Q: How can a nanobody grip a site where greasy side chains lie among charged ones, mostly on loops and short strands? The target is the phage NinH protein from Providencia.

Its sequence is: MQAEITTIPELLIKHYGNMTAVARELGVYRATVRRFARDLNGSEHLVSRGQLFTMCRQRGTSGNKL

The starting nanobody is: EVQLVESGGGLVQPGRSLTLSCAASGFTISDYLMGWYRQAPGKQRELVAAIYDGATFYADSVKGRFTISRDNAKNSIYLQMNSLRPEDTALYYCAAVRRLRRLSYWGQGTQVTVSS

In silico complex, binder last:
């Protein structure tokens, strides 16, 4: 059984750069596809079984120092 | 030999909590995307939560209720499941995925049943 994890850049390759086609496959806005179009490593998103998963940031944590 | 062994499943009432564990052997989990999948009877297996390089990812249906965590020293991942609902009833699988999605390992699954 394959894990079926891919990324928006990989889907764009599959669809010859057609952002509208990728948006239709995922059921998201084209702007969402553009947002992740350069996340080559999937550090901020992943796609599984036609669903987009975005990174969940830790609540109440920041990089700011006092 | 690569193994993933899930534990912690059971029968619980709605609103209760369970913690699932997955112990890995034969490889080091820190180099992998580690995930929990579930499959309910008659449905397709779906990704529930994943952890990779400090980032966590959750299905919309479990956000705010489930928490994935990783313990590299024990070579294990966990799924804390709070506020369980009957629709969470499924066989839960641990998976390890190479970053390029060319190699995956799977556990045998642990059953979670949420019923009155």
């Amino acid at each position: 059984m394959q894990a079926e994890i891919t990324t928006i850049p990989e889907l764009l390759i599959k669809h010859y750069g057609n952002m509208t086609a990728v948006a239709r496959e995922l059921g998201v806005y084209r702007a969402t596809v553009r947002r992740f179009a350069r996340d080559l490593n999937g550090s901020e998103h992943l796609v599984s079984r036609g669903q987009l998963f975005t990174m969940c940031r830790q609540r109440g944590t920041s990089g700011n120092k006092l | 030999e690569v193994q993933l062994v899930e534990s912690g499943g059971g029968l619980v009432q709605p609103g209760r909590s369970l913690t699932l564990s997955c112990a890995a052997s034969g490889f080091t989990i820190s180099d992998y995307l580690m995930g929990w999948y579930r499959q309910a009877p008659g449905k397709q297996r779906e990704l529930v939560a994943a952890i990779y390089d400090g980032a966590t990812f959750y299905a919309d249906s479990v956000k705010g209720r489930f928490t994935i965590s990783r313990d590299n020293a024990k070579n294990s991942i966990y799924l804390q499941m709070n506020s369980l609902r009957p629709e969470d009833t499924a066989l839960y699988y641990c998976a390890a995925v190479r970053r390029l999605r060319r190699l995956s390992y799977w556990g045998q699954g642990t059953q979670v049943t949420v019923s009155s």

A: It has to cover nonpolar surface while leaving polar groups a partner or access to water. Everything said here about binding comes from computed structures, not measurements. Residues are numbered sequentially along each chain, without an antibody scheme.

Q: With the starting nanobody as the working design, what does F57L in CDR2 do?

A: Predicted affinity decreases. The binder's F57 lies against the target's E44, H45, L46, F53, T54 and M55, and the leucine design has no reliable placement. Leucine is still hydrophobic, but probably cannot span both strands as a flat ring does.

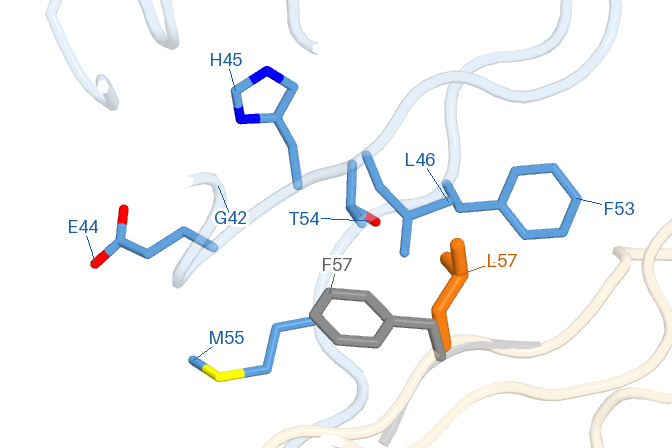
F57L overlaid on the earlier pose, with the old side chain gray, the new one orange and target residues, including H45, L46 and F53, blue. The close-ups each come from a single predicted structure, whose polar contacts are dashed; the text goes by what most predictions agree on, which may be fewer bonds.

Q: What about A55F+R101Q?

A: A large loss is predicted. The binder's A55, in CDR2, rests on the target's M55, while R101, in CDR3, has no steady partner. The new pose is uncertain; the ring may crowd the interface, but neither mutation is isolated.

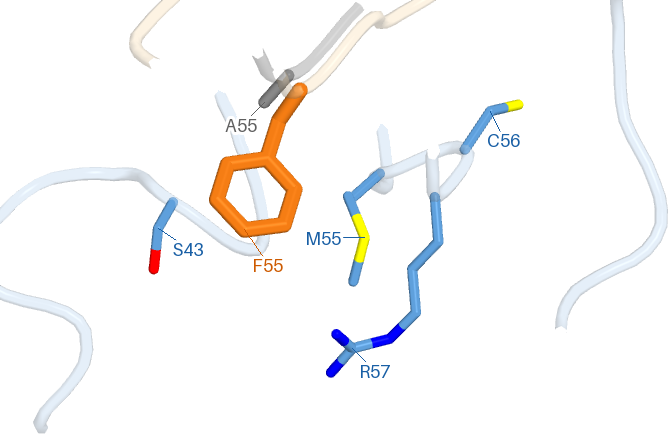
A55F with target residues S43, M55, C56 and R57.

Q: And A50W+A55Y, both in CDR2?

A: This is predicted to impair binding severely. The binder's A50 only grazes the target's L46, and its A55 meets the target's M55. Two large rings may not fit where two methyl groups sit, though no dependable pose shows this.

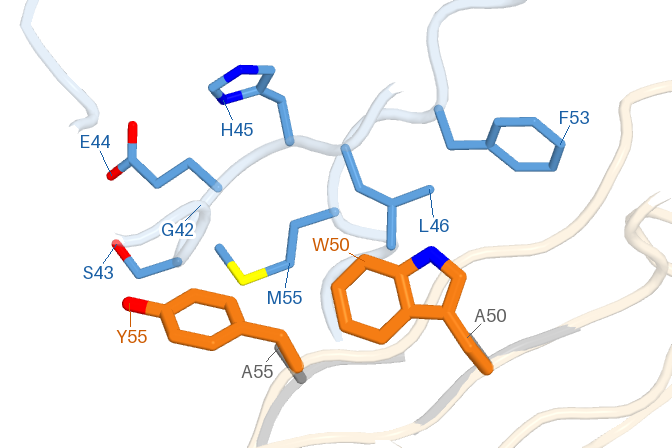
A50W+A55Y overlaid on the earlier pose, with target residues including L46, F53 and M55.

Q: How does L33W+A55Y fare?

A: It is predicted to be harmful. The binder's L33, in CDR1, normally meets the target's I5, a natural pairing of aliphatic side chains. Both mutations add bulk at existing contacts, and the complex becomes too uncertain to blame either.

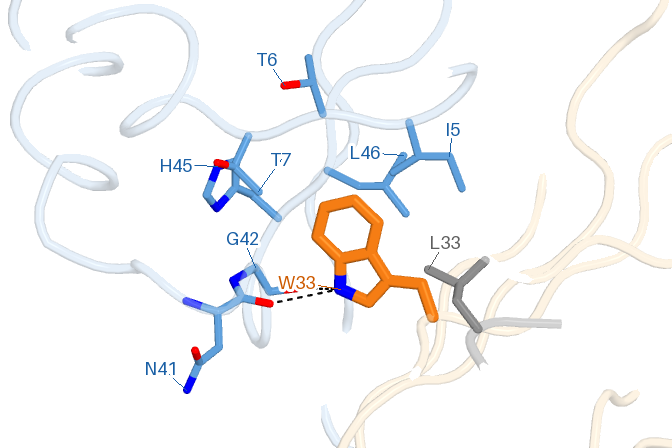
L33W with target residues including I5, N41 and L46.

Q: What happens with Y58F+V97T?

A: The pair is predicted to be tolerated, with no clear change, so the working design stays. In CDR2, F58 keeps tyrosine's contact with the target's C56, suggesting the hydroxyl is dispensable. In CDR3, T97 lacks valine's contact with the target's A3. The binder's S104 and W106 lose hydrogen bonds to the target's M1 backbone, but its R45 gains a salt bridge with the target's E4, perhaps compensating.

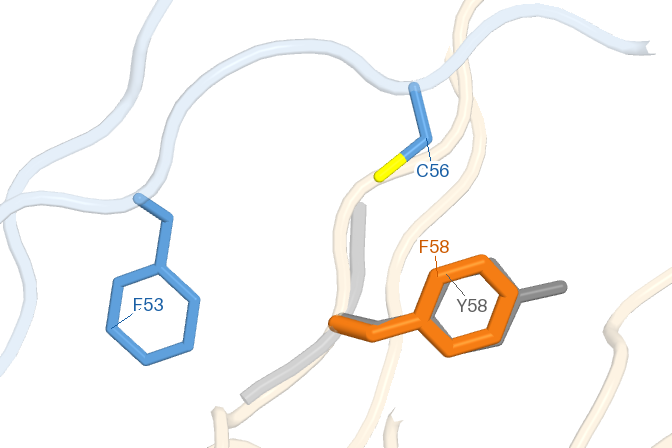
Y58F with target residues F53 and C56.

Q: And L33W alone?

A: Predicted affinity decreases. Leucine's contact with the target's I5 gives way to an unsettled pose. Tryptophan thus needs no help from A55Y to cause a predicted loss, possibly because it is too broad for this spot.

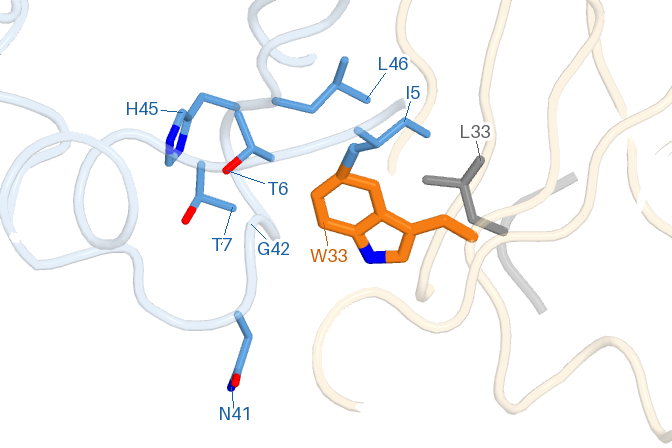
L33W with target residues including I5, T6 and H45.

Q: What does F57N do?

A: It is predicted to be damaging. A small polar amide replaces the ring lying across the target's L46, F53 and M55, and no convincing complex emerges. Lost nonpolar coverage is the likely reason.

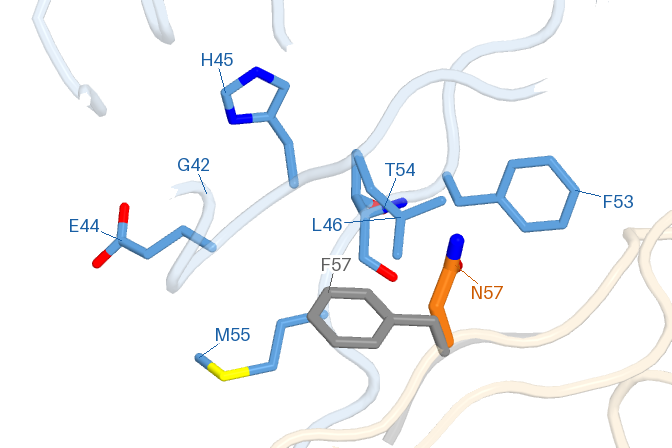
F57N overlaid on the earlier pose, with target residues including L46, F53 and M55.

Q: How about L33E?

A: This mutation is predicted to impair binding. A carboxylate is a poor partner for the target's I5, although its placement is unresolved. Together with tryptophan, it suggests that both leucine's shape and its greasiness matter.

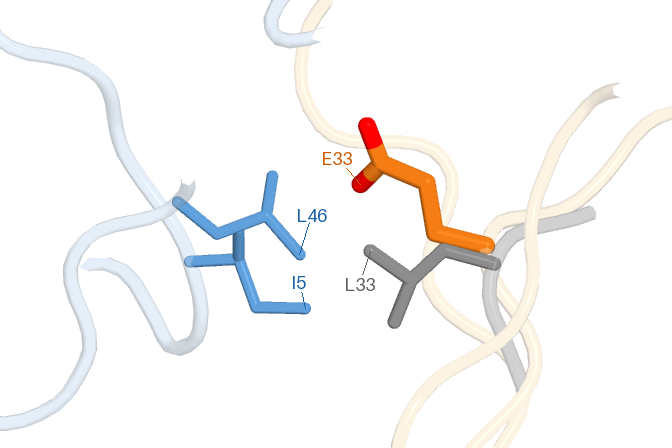
L33E with target residues I5 and L46.

Q: And L33T+A55Y?

A: The result is a predicted loss. The original residues touch the target's I5 and M55, and their replacements cannot be placed with confidence. Threonine may be too short and polar, tyrosine too large, or both.

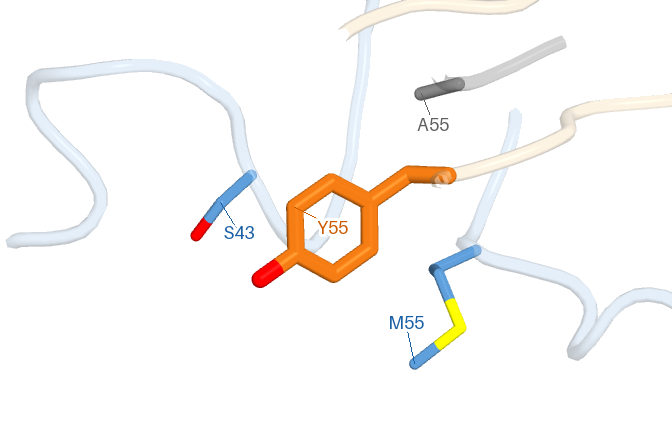
A55Y with target residues S43 and M55.

Q: What comes of R99T+R101T in CDR3?

A: Predicted affinity decreases. The binder's R99 only brushes the target's N41, its R101 has no lasting contact, and the new pose is doubtful. The contacts do not explain this result, though removing two positive charges could matter.

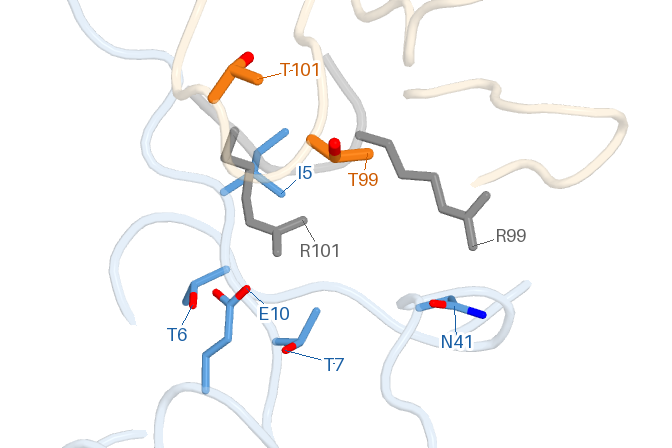
R99T+R101T overlaid on the earlier pose, with target residues including I5, E10 and N41.

Q: What about F57P?

A: It is predicted to be very damaging. The ring's broad contact with the target's strands is removed, leaving no trustworthy pose. Proline also constrains the backbone, which may disturb the hydrogen bond between the binder's neighbouring T56 and the target's C56.

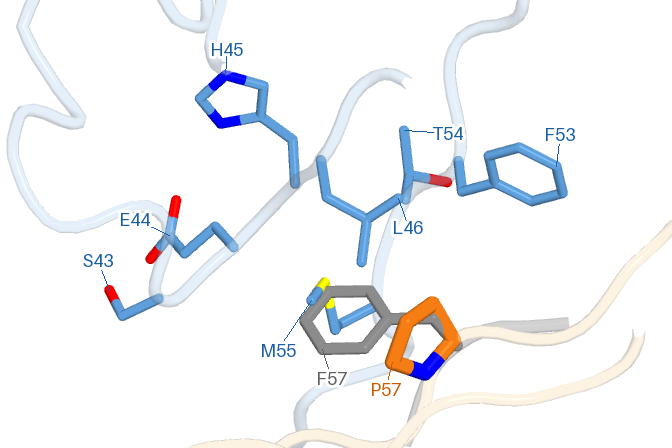
F57P with target residues including H45, F53 and T54.

Q: And D53S in CDR2?

A: Predicted affinity increases, and this becomes the working design. Aspartate has no stable target contact, and serine only skims the target's L66. So faint a touch explains little; shedding a negative charge or altering the loop's shape may contribute.

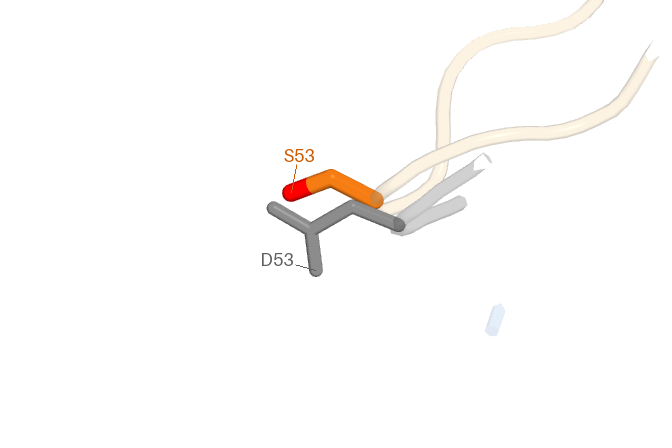
D53S, with no target residue near enough to be drawn.

Q: With D53S in place, what does V97Y+R102K do?

A: It brings a large predicted loss. In CDR3, V97 sits against the target's A3, while R102 hardly reaches the target's Q2. Lysine keeps the charge, so tyrosine's bulk is the likelier culprit, but the mutations are not separated and the pose is unreliable.

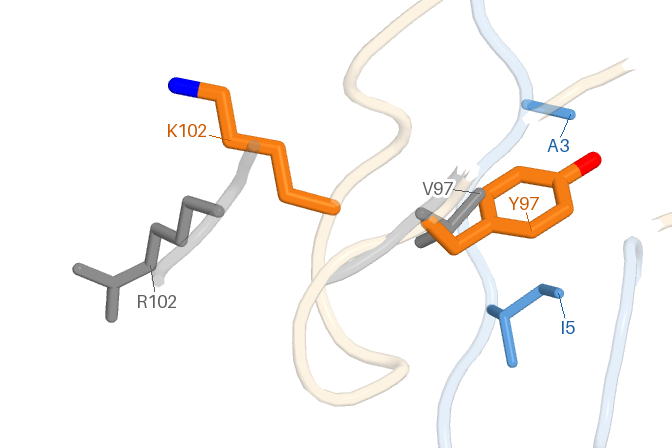
V97Y+R102K with target residues A3 and I5.

Q: How does Y58F+R101L fare?

A: It is predicted to be advantageous, and both mutations join the working design. The binder's F58 keeps the contact with the target's C56, and its L101, like the arginine, finds no steady partner. Elsewhere, framework Y37 gains a hydrogen bond to the backbone of the target's A3. The effect may be indirect, and neither mutation can take sole credit.

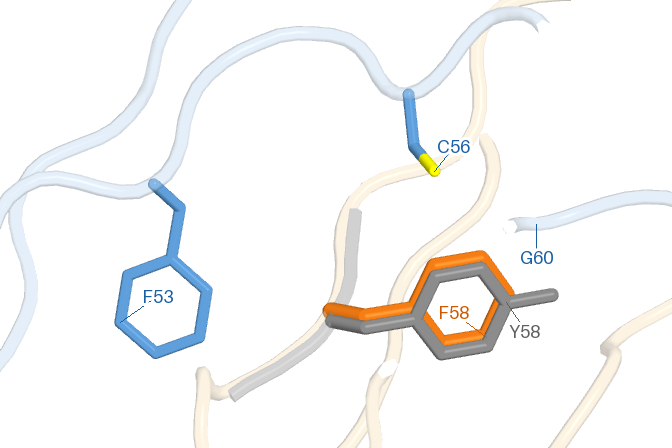
Y58F with target residues F53, C56 and G60.

Q: What about V97D?

A: Predicted affinity decreases sharply. Valine nestles against the target's A3, whereas aspartate only grazes A3 and I5. The binder's Y37 loses its hydrogen bond, and its R45 and A59 lose contact with the target's M1 and F53, respectively. New contacts with the target's C56 and Q58 apparently do not compensate. A charge in these nonpolar surroundings is probably costly.

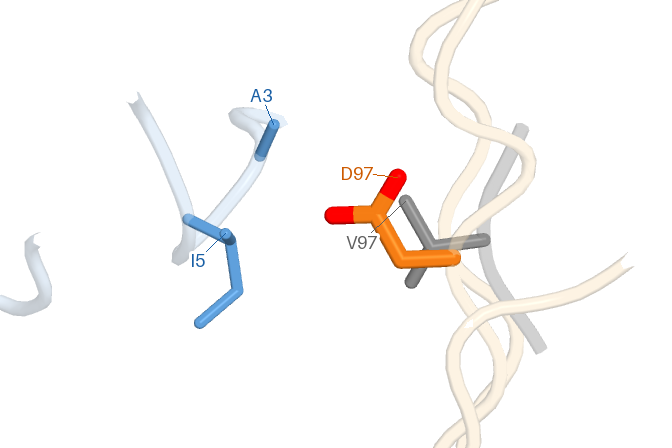
V97D with target residues A3 and I5.

Q: And F57N on this working design?

A: Here it is predicted to be very harmful. Without the ring over the target's L46, F53 and M55, the nanobody again has no well-defined placement. The adopted mutations do not seem to make that contact dispensable.

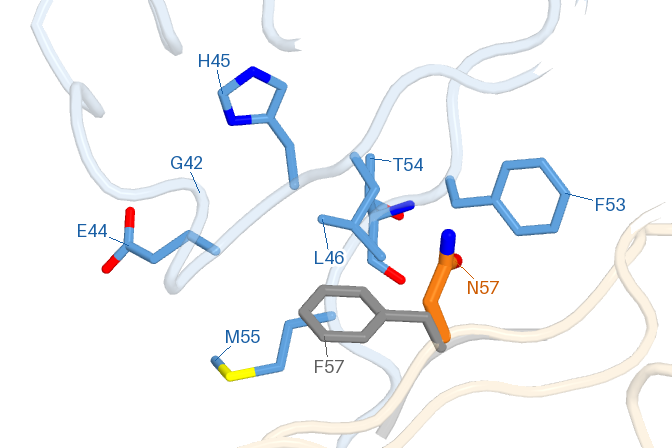
F57N overlaid on the earlier pose, with target residues including E44, L46 and F53.

Q: What does Y52V+A55G in CDR2 do?

A: It is predicted to improve binding, and both mutations are carried forward. The binder's Y52 lightly touches the target's N41 and G42, while valine brushes the target's M55 instead. Glycine trades alanine's firmer contact with that methionine for light touches along the target's M55 to Q58, and framework L47 gains contact with the target's L46. A slimmer, more flexible loop may settle better, though the two contributions cannot be separated.

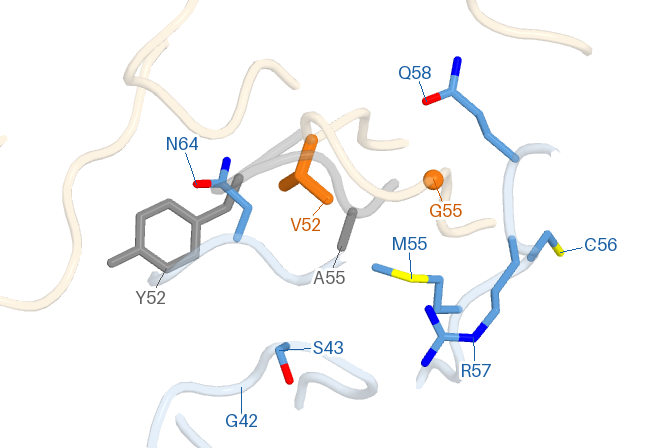
Y52V+A55G with target residues including G42, M55, C56 and Q58.

Q: And G55L+R98S?

A: A loss is predicted, so the working design stays. Leucine presses on the target's S43 and M55, replacing glycine's light touches, while CDR3 position 98 has no steady contact either way. The pose shifts: the binder's Y37 moves its hydrogen bond from the target's A3 to E4, and framework Q44 loses its bond to the target's R49. Added bulk may displace the nanobody, but R98S could also contribute.

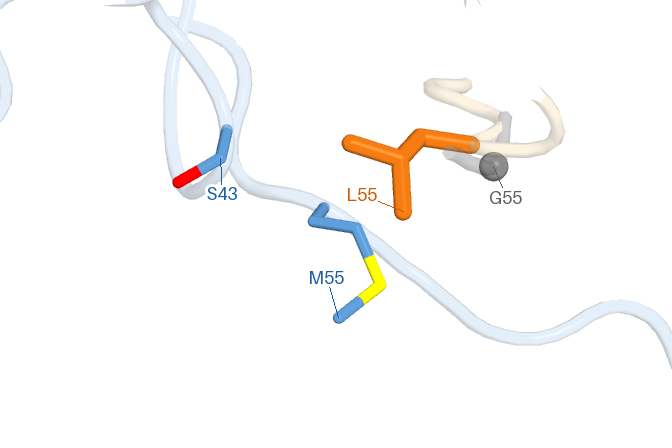
G55L with target residues S43 and M55, the old binder overlaid on the new pose.

Q: Which design is best overall?

A: The one carrying Y52V+D53S+A55G+Y58F+R101L, a large predicted gain over the start, with an interface modelled at moderate confidence.

Its sequence is: EVQLVESGGGLVQPGRSLTLSCAASGFTISDYLMGWYRQAPGKQRELVAAIVSGGTFFADSVKGRFTISRDNAKNSIYLQMNSLRPEDTALYYCAAVRRLLRLSYWGQGTQVTVSS

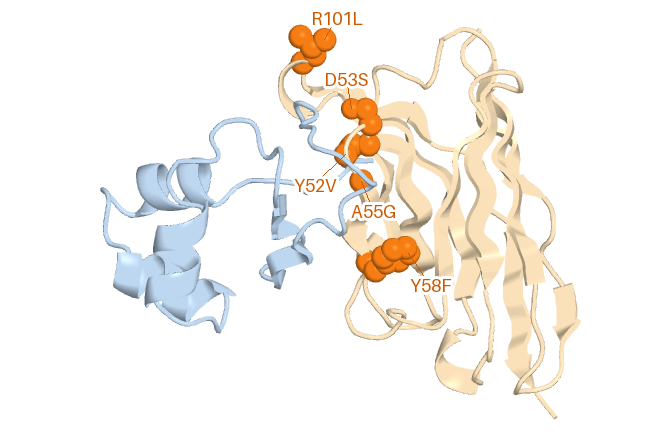
The whole final complex, with the target pale blue, the binder pale orange and side chains that differ from the start as orange spheres.

Q: What does this target want from a binder?

A: The predictions favor phenylalanine at binder position 57, lying across the target's strands, beside a backbone hydrogen bond from the binder's T56 to the target's C56. They favor medium-sized nonpolar side chains at binder positions 33 and 97, against the target's I5 and A3, although threonine at 97 is tolerated alongside Y58F.

The framework carries much of the remaining interface. Its L47 covers the target's L46, S48 and F53, and its Q44 hydrogen bonds to the target's R49. Framework Y37, R45 and W106, with S104 of CDR3, offer hydrogen bonds to the backbone of the target's first three residues. In the final model, the binder's R99 also forms a salt bridge with the target's E10.

In CDR2, the predictions favor serine over aspartate at 53 and, as a pair, valine at 52 with glycine at 55. F58 is favored together with L101 in CDR3. They disfavor losing the binder's ring at 57, tryptophan at 33, and a negative charge at 33 or 97. Every design with a bulky residue at binder position 50, 55 or 97 also loses predicted affinity, though always alongside another mutation.